Designing an antibody Fv against the flagellar protein FlbD

The target, FlbD from Bacilli: MIKVTRLNGATFTLNALYIEKVESFPDTTITLTTGSKYVVLDPAEVIQKRIIDFYQKVQLLSNPHIRGEEDEE

The starting antibody Fv: VH: QVQLQQPGAELVKPGASVKLSCKASGYTFTDYEYNWVKQRPGQGLEWIGNIDAGDGEINYNEKFKRKATLTVDTSSSTAYMQLSSLTSDDSAVYYCVRQSHRSLEDIYWGQGTLVTVSA VL: DIVMTQAAPSVSVTPGESVSISCRSSKSFLSPPRLGTRYWFLQRPGQSPQLLIYRASNLASGVPDRFSGSGSGTAFTLRISRVEAEDVGVYYCLQQDNARMTFGAGTKLELK

A model of the two together, with the target as the first chain:
């Protein structure tokens, strides 16, 4: 889940697994794989960083041996 | 073209309720949220609350939580605000203000409804 | 809750000269996205408010470029150069935060 800010300044969370596309004009538009679109106040670079951080955390949780120094690569 | 139609005036008695309308035309009603703003004569602007026509989410200013009830009717493209237990303090112009989900510049004020509460 | 303060209830200006109208918020907003919800409106006598500035400094369509907005943190300013008779009215700043709209009390612009 990543935090995003609506144009009215309110925040909500999105499941980053369903994000297909992130564009900036000059506000950020997030397109989900479902076709839903959200225009948000967060810069696209910030959204990209949050998406990357989310995938890193998911990978850590899905690999029970990562803390045991095994097969990360 | 884009229109937000509000009745020009409502004359009501103390203790009664009134339901103010904000009728949209010329655009997709559910792509917007609708704010209500109070302005007493010669006074400033005070936000009452808003309602999102797309998902139905409602936010109220705590000051107006017991005074105002916001609804939308998507079939008629109309936003409503009901004001209850009217007193002379409720005499004001009430603006309907639409905000876009897609563009910050796309903020549009209705002409306002003058509510007069007269004993 | 945010408080928006416009310290001057009115300003008088000679036509053709410049004026600045100040607004201060009780909460600090230093950069995007939070600056995206800062607006200026003009309410001319007998009319609904009209958008002048959005995103703190962006000029709305149809508004003359003699209007400009600036500022960050707790303070932002509307500047009007070459003031004309059509600029008379009450100027309101707005900050929107978590859907809530908070307006300043307004600054009335009058001509000398």
């Amino acid at each position: 889940m990543i935090k995003v800010t609506r144009l009215n300044g309110a925040t909500f969370t999105l499941n980053a697994l369903y994000i297909e596309k992130v564009e900036s004009f000059p506000d950020t538009t997030i397109t989900l794989t479902t076709g839903s679109k959200y225009v948000v106040l967060d810069p696209a670079e910030v959204i990209q960083k949050r998406i990357i951080d989310f995938y890193q955390k998911v990978q850590l949780l899905s690999n029970p041996h990562i803390r045991g120094e095994e097969d990360e690569e | 073209q884009v229109q937000l139609q509000q009745p020009g005036a409502e004359l009501v008695k103390p203790g009664a309720s009134v339901k103010l309308s904000c009728k949209a035309s010329g655009y997709t009603f559910t792509d917007y949220e609708y704010n209500w703003v109070k302005q007493r004569p010669g006074q400033g602007l005070e936000w009452i609350g808003n309602i999102d026509a797309g998902d139905g989410e409602i936010n109220y200013n705590e000051k107006f939580k017991r005074k105002a009830t916001l609804t939308v009717d998507t079939s008629s493209s109309t936003a409503y605000m009901q004001l209850s237990s009217l007193t002379s303090d409720d005499s004001a112009v009430y603006y309907c203000v639409r905000q876009s989900h897609r563009s910050l510049e796309d903020i549009y004020w209705g002409q306002g409804t003058l509510v007069t509460v007269s004993a | 809750d945010i408080v928006m303060t416009q310290a001057a209830p009115s300003v008088s200006v000679t036509p053709g000269e410049s004026v600045s109208i100040s607004c201060r918020s009780s909460k600090s907003f230093l950069s995007p996205p939070r600056l995206g919800t800062r607006y200026w409106f003009l309410q001319r006598p007998g009319q609904s408010p009209q958008l002048l500035i959005y995103r703190a400094s962006n000029l709305a369509s149809g508004v003359p470029d003699r209007f400009s907005g600036s500022g960050s943190g707790t303070a932002f300013t509307l500047r009007i150069s070459r003031v004309e008779a059509e600029d008379v009215g009450v100027y309101y700043c707005l900050q929107q935060d978590n859907a809530r709209m908070t307006f300043g009390a307004g600054t009335k612009l009058e001509l000398k």

The site on FlbD centers on the stretch from Thr5 to Ala10, where a loop carrying Leu7 and Asn8 joins strand residues. Strand residue Val39 and loop residues Asp27, Leu41, Asp42 and Pro43 also belong to it. Antibody residues carry H: or L: for the heavy or light chain and are numbered sequentially along each chain, while FlbD residues have no prefix. All structures here are computer models, and every effect on binding is predicted from them, not measured.

1. Q: What happens when CDR-H3 takes H:p.Ser100Glu, H:p.Arg102Pro and H:p.Leu104Phe together? In the starting design, H:Ser100 grazes Leu7, H:Arg102 rests on Val39, and H:Leu104 sits against Leu7 and Leu41. A: Predicted affinity decreases sharply, and no reliable binding pose emerges. A new charge, a stiffer backbone or a bulkier ring could each disturb this loop's fit to a hydrophobic patch.

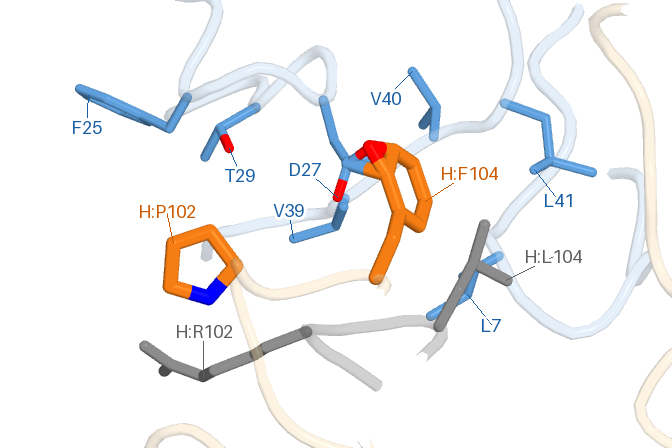
H:p.Leu104Phe and H:p.Arg102Pro near Leu7, Val39 and Leu41, with old side chains in gray, new ones in orange and target residues in blue. Dashes in these pictures mark polar contacts in a single prediction; the description keeps to bonds found in a majority of the models.

2. Q: What does H:p.Ser100Leu do alone, at the serine that just brushes Leu7? A: It brings a large predicted loss, again without a dependable pose. Leucine might seem a natural partner for Leu7, but this position may have room only for a small side chain, perhaps because it helps shape the loop.

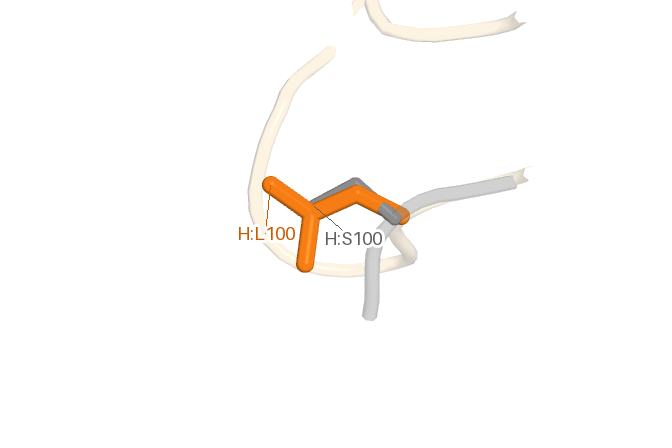
H:p.Ser100Leu overlaid on the earlier design's pose, with no target residue close enough to draw.

3. Q: How do H:p.Leu104Tyr, L:p.Gly36Tyr and L:p.Arg55His fare? H:Leu104 contacts Leu7 and Leu41, L:Gly36 in CDR-L1 skims Leu41, and L:Arg55 in CDR-L2 forms a salt bridge with Asp27. A: The design is predicted to bind far more weakly, and its placement is uncertain. The tyrosines may crowd Leu41, and the mostly neutral histidine is a poor substitute in a salt bridge.

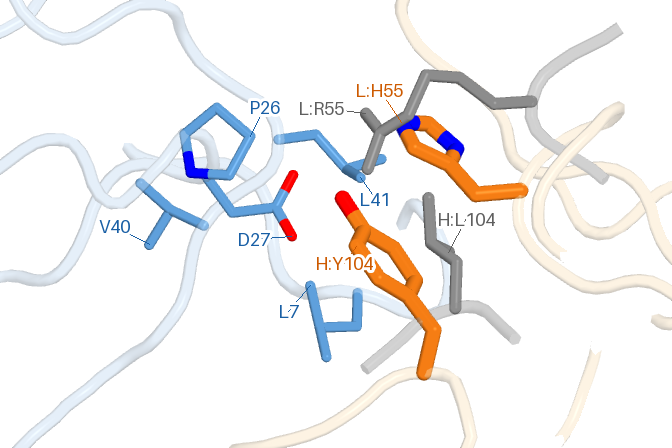
H:p.Leu104Tyr and L:p.Arg55His near Leu7, Asp27 and Leu41.

4. Q: What comes of L:p.Pro33Val, at a CDR-L1 proline with no stable contact to FlbD? A: Predicted affinity is essentially unchanged, so the proline stays. The valine lies against Thr5, Leu41 and Asp42, and neighboring L:Pro32 now meets Pro43. Extra contact at this edge apparently adds little.

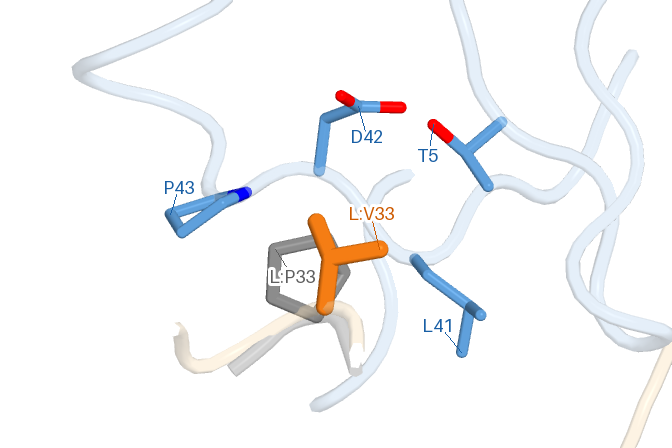
L:p.Pro33Val beside Thr5, Leu41, Asp42 and Pro43.

5. Q: What is the effect of H:p.Arg102Ile, H:p.Leu104Asn and L:p.Asn98Asp? The heavy-chain residues cover Val39, Leu7 and Leu41, while L:Asn98 in CDR-L3 makes a backbone-to-backbone hydrogen bond with Gly9. A: The combination is computed to be unfavorable. The Val39 contact and Gly9 bond survive, but H:Asn104 trades hydrophobic packing for a hydrogen bond to the Leu7 backbone. That trade is a plausible cost, though the mutations cannot be separated here.

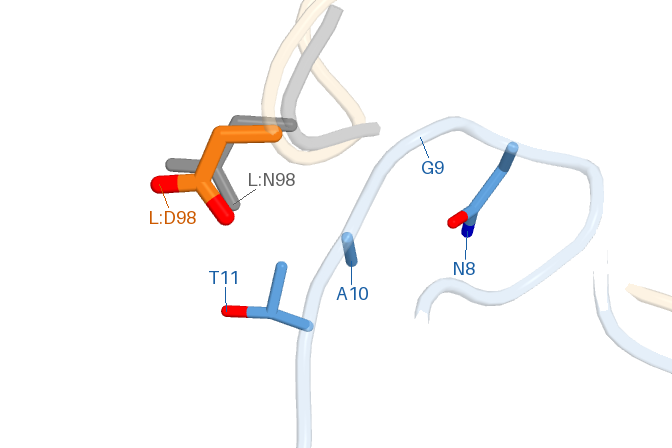
L:p.Asn98Asp beside Asn8, Gly9, Ala10 and Thr11.

6. Q: How does L:p.Ala99Leu affect a CDR-L3 position whose backbone hydrogen-bonds to that of Asn8? A: The design is predicted to bind worse. Leucine keeps the bond and adds packing against Asn8 and Ala10, so the contacts do not explain the loss. The larger side chain may strain a close backbone pairing.

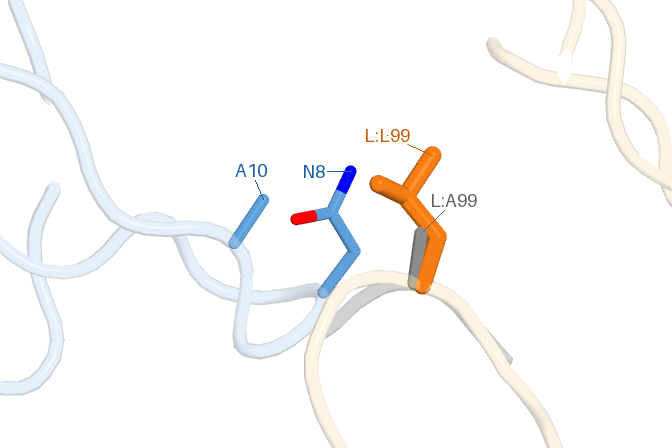
L:p.Ala99Leu next to Asn8 and Ala10.

7. Q: What follows from H:p.Ser103Leu, L:p.Pro33Lys and L:p.Arg34Gly? H:Ser103 lightly touches Leu7, and neither light-chain residue holds a steady contact. A: Predicted binding stays about level, and the mutations are not kept. H:Leu103 still only grazes Leu7, L:Lys33 reaches Thr5 and Leu41, and L:Gly34 makes no lasting contact. These positions look tolerant, unless opposing effects cancel.

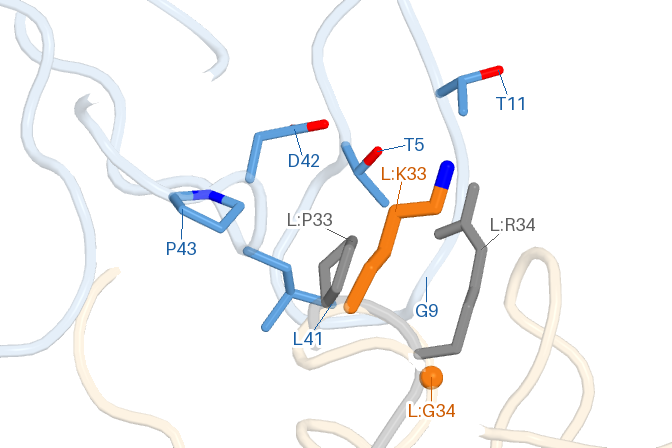
L:p.Pro33Lys and L:p.Arg34Gly near Thr5, Leu41, Asp42 and Pro43.

8. Q: What about H:p.Ser100Leu combined with H:p.Ser103Gly and L:p.Gln96Asn? Both serines brush Leu7, and L:Gln96 in CDR-L3 leans on Asn8. A: The predicted loss is large, with no trustworthy pose. H:p.Ser100Leu did the same alone in design 2, so this shows only that the other mutations do not rescue it.

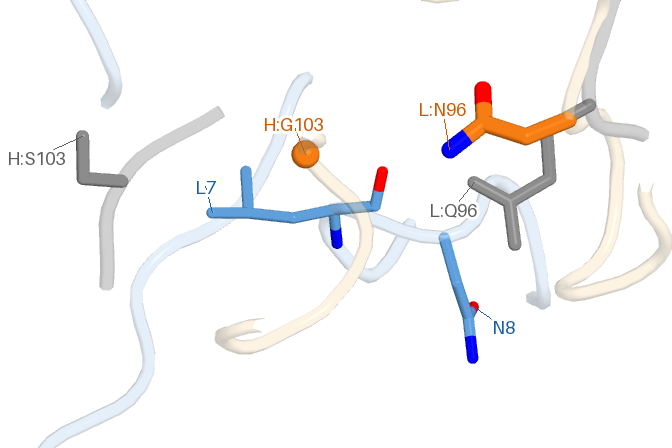
L:p.Gln96Asn and H:p.Ser103Gly overlaid on the earlier design's pose, near Leu7 and Asn8.

9. Q: What does L:p.Arg55Tyr do in place of the arginine paired with Asp27? A: Predicted affinity decreases. The tyrosine loses the salt bridge and only skims Leu41. Elsewhere, H:Glu33 gains a salt bridge to Arg6 and L:Pro32 meets Pro43, but these seem not to make up for the missing positive charge opposite Asp27.

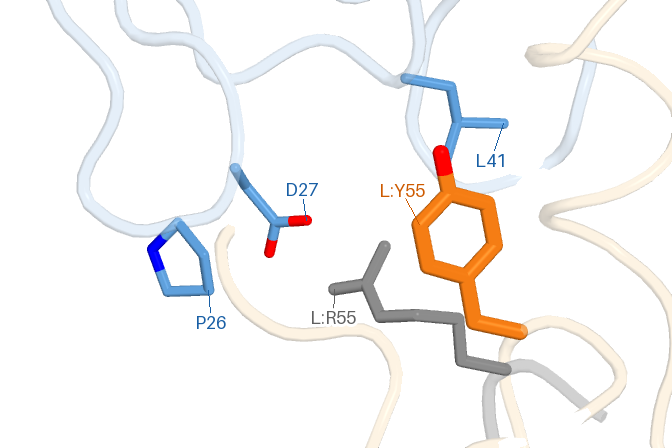
L:p.Arg55Tyr near Pro26, Asp27 and Leu41.

10. Q: How does H:p.Arg102Tyr play out, where the arginine lies on Val39? A: This design is predicted to bind more tightly and becomes the best design so far. Tyrosine packs on the same valine. Its flat ring probably covers that hydrophobic surface better than a flexible, charged arginine, and it may also ease repulsion from nearby Lys37.

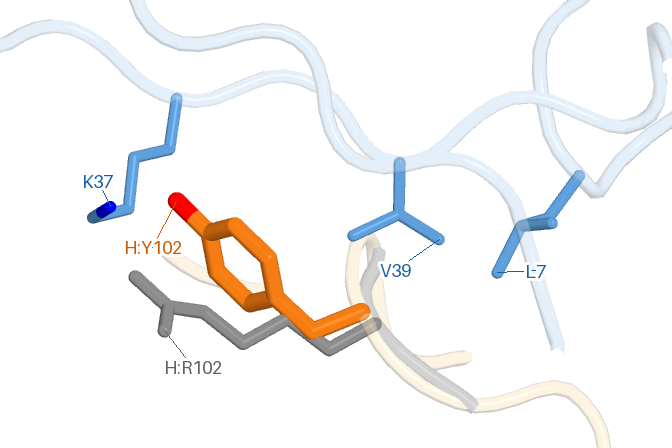
H:p.Arg102Tyr with Leu7, Lys37 and Val39.

11. Q: With H:Tyr102 in place, what is the result of H:p.Asp55Phe, at a CDR-H2 aspartate that forms a salt bridge with Arg6? A: The mutation is computed to be unfavorable. Phenylalanine packs against Arg6, and L:Pro33 picks up contact with Asp42. A ring can lie along an arginine, but here that appears to be worth less than the charge pairing.

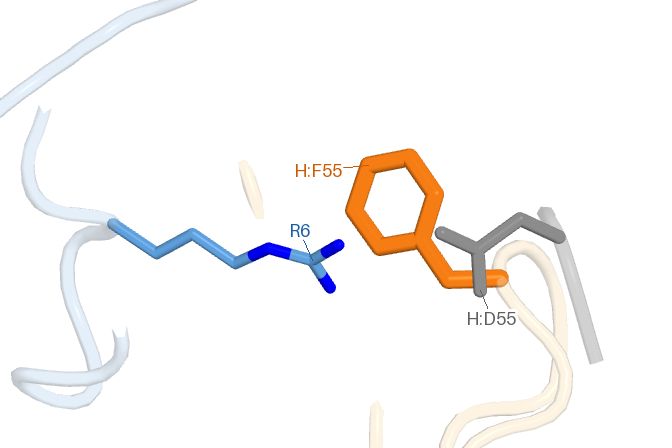
H:p.Asp55Phe beside Arg6.

12. Q: What does L:p.Leu35Ile change? In the best design so far, this CDR-L1 leucine nestles against Thr5, Leu41 and Asp42. A: There is no appreciable change in predicted affinity, and leucine is retained. Isoleucine makes no steady contact with FlbD, which suggests that this packing contributes less than its extent implies.

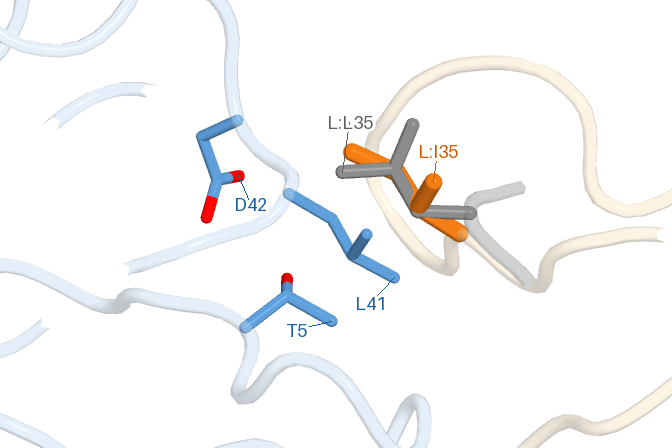
L:p.Leu35Ile near Thr5, Leu41 and Asp42.

13. Q: How do H:p.Asp55Trp, H:p.Glu57Gln and L:p.Arg55Trp perform together? Both CDR-H2 acids form salt bridges with Arg6, and L:Arg55 forms one with Asp27. A: The design is predicted to bind much worse and finds no convincing pose. Removing these charge pairs while adding bulky tryptophans probably costs too much, in line with designs 9 and 11.

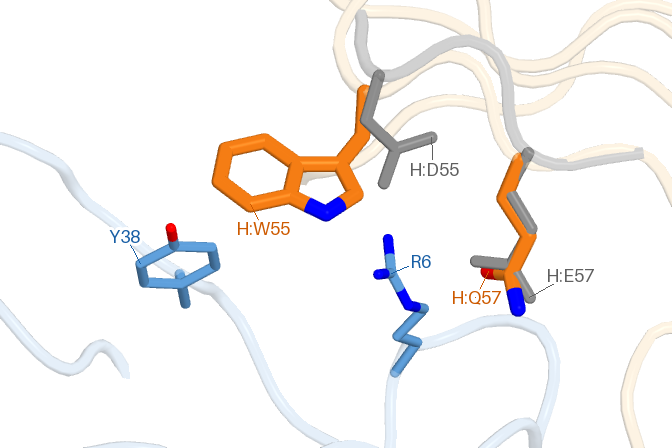
H:p.Asp55Trp and H:p.Glu57Gln overlaid on the earlier design's pose, near Arg6 and Tyr38.

14. Q: What happens with L:p.Asp97Gln, at a CDR-L3 aspartate in slight contact with Asn8? A: The prediction hardly moves, and the mutation is set aside. Glutamine brushes Asn8 and Gly9 without engaging either, so the charge at this position seems to matter little.

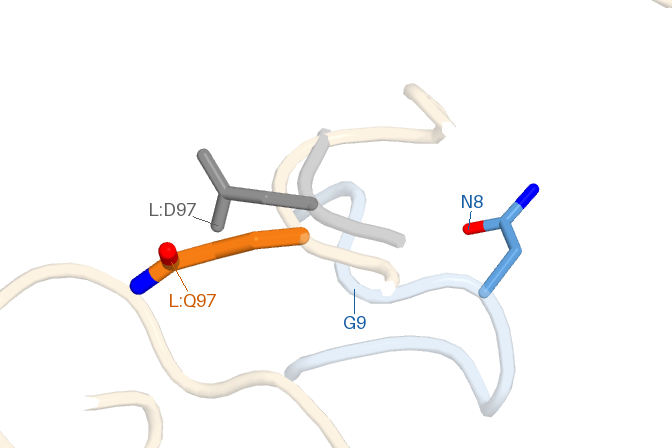
L:p.Asp97Gln near Asn8 and Gly9.

15. Q: What do H:p.Glu33Asp, H:p.Asp52Asn and L:p.Arg55Lys do as a set? H:Glu33 in CDR-H1 hydrogen-bonds to Asn8 and packs against it, H:Asp52 in CDR-H2 pairs with Arg6, and L:Arg55 pairs with Asp27. A: Predicted affinity increases, and all three join H:Tyr102 in the best design so far. H:Asp33 keeps the hydrogen bond without the packing, L:Lys55 keeps the salt bridge, and H:Asn52 has no steady contact. The contacts do not account for the gain. Shorter side chains may hold the same bonds with less strain, but no single mutation can be credited.

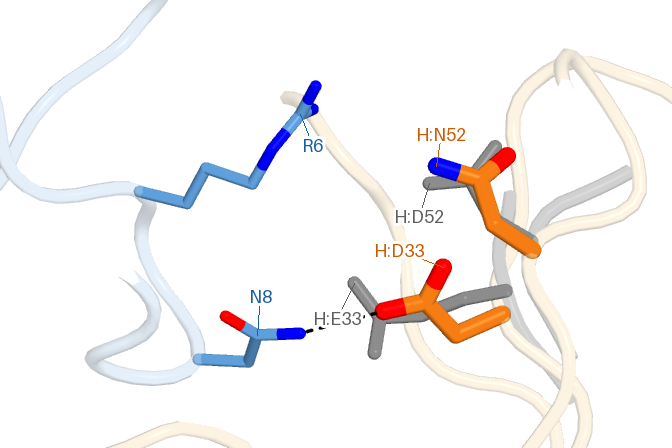
H:p.Glu33Asp and H:p.Asp52Asn with Arg6 and Asn8.

16. Q: What is the effect of L:p.Lys55Asp, at the lysine now bridging to Asp27? A: The result is a predicted loss. The new aspartate sits close to Asp27, so repulsion likely replaces attraction. The surroundings shift too: L:Leu35 comes away from Thr5, Leu41 and Asp42, while H:Leu104 gains contact with Leu41.

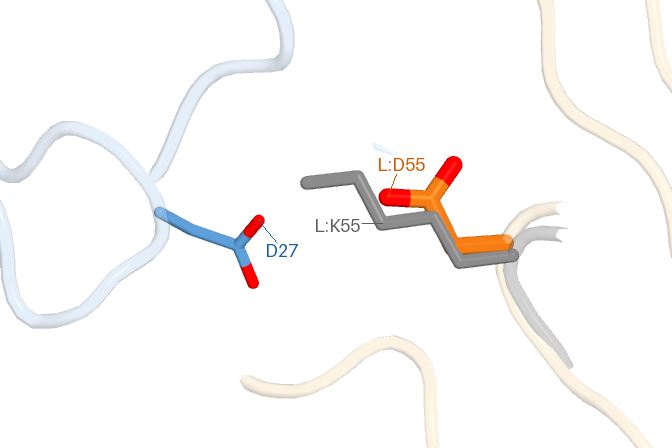
L:p.Lys55Asp opposite Asp27.

17. Q: How does CDR-L1 respond to L:p.Pro32Ser, L:p.Leu35His and L:p.Thr37Phe? L:Pro32 grazes the helix residues Val46 and Arg50, L:Leu35 rests on Thr5, Leu41 and Asp42, and L:Thr37 just reaches Leu7. A: Predicted affinity falls steeply. The serine and histidine hold no steady contacts, the phenylalanine packs on Leu41, and H:Glu57 gains a salt bridge to Arg6. Since losing the L:Leu35 contacts made little difference in design 12, an altered loop shape or crowding by the ring may be involved.

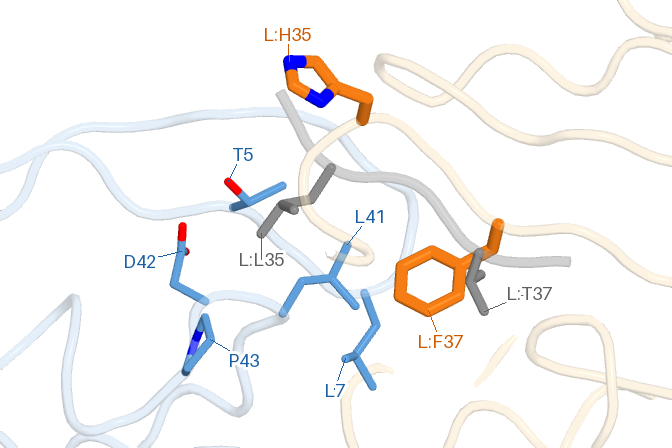
L:p.Leu35His and L:p.Thr37Phe near Thr5, Leu7, Leu41 and Asp42.

18. Q: What does H:p.Leu104Lys do to the CDR-H3 position that sits on Leu7? A: The design is predicted to bind far more weakly. Lysine touches both Leu7 and Leu41, so contact is not lacking. The likely cost is placing a charge against hydrophobic side chains, where it is partly cut off from water.

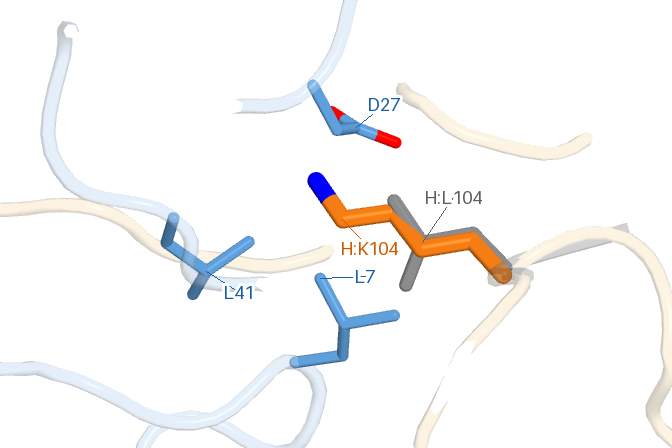
H:p.Leu104Lys with Leu7, Asp27 and Leu41.

The best design overall is design 15, carrying H:p.Glu33Asp, H:p.Asp52Asn, H:p.Arg102Tyr and L:p.Arg55Lys. It is predicted to bind far better than the starting Fv, although its modelled interface is only moderately certain.

Its sequence: VH: QVQLQQPGAELVKPGASVKLSCKASGYTFTDYDYNWVKQRPGQGLEWIGNINAGDGEINYNEKFKRKATLTVDTSSSTAYMQLSSLTSDDSAVYYCVRQSHYSLEDIYWGQGTLVTVSA VL: DIVMTQAAPSVSVTPGESVSISCRSSKSFLSPPRLGTRYWFLQRPGQSPQLLIYKASNLASGVPDRFSGSGSGTAFTLRISRVEAEDVGVYYCLQQDNARMTFGAGTKLELK

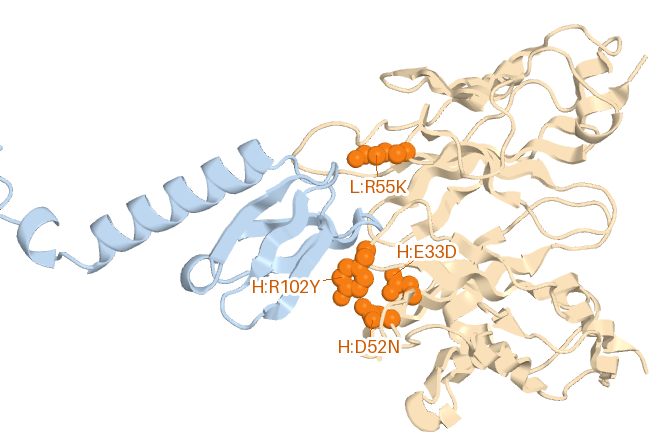
The final complex, with FlbD in pale blue, the Fv in pale orange and side chains that differ from the start as orange spheres.

So what does FlbD want from a binder? On the patch formed by Leu7, Val39 and Leu41, the predictions favor uncharged, largely hydrophobic side chains: H:Tyr102 on Val39 and H:Leu104 on Leu7. Every design that replaces H:Leu104 is predicted to bind worse, though only lysine is tested alone. Opposite Asp27, they favor a positive charge such as L:Lys55. Around Asn8 and Gly9, they favor a hydrogen-bonding acid such as H:Asp33, packing from L:Gln96, and backbone bonds from L:Asn98 and a small L:Ala99.

Near Arg6, H:Asp55 is preferred to phenylalanine, but the final model shows no steady salt bridge there, and the acid of H:Asp52 appears dispensable. The predictions argue against enlarging H:Ser100 or L:Ala99, putting a charge in place of H:Leu104, or facing Asp27 with an acid or an aromatic ring. Added contact from L:Pro33 substitutions along the Thr5 and Asp42 edge brings no clear predicted gain.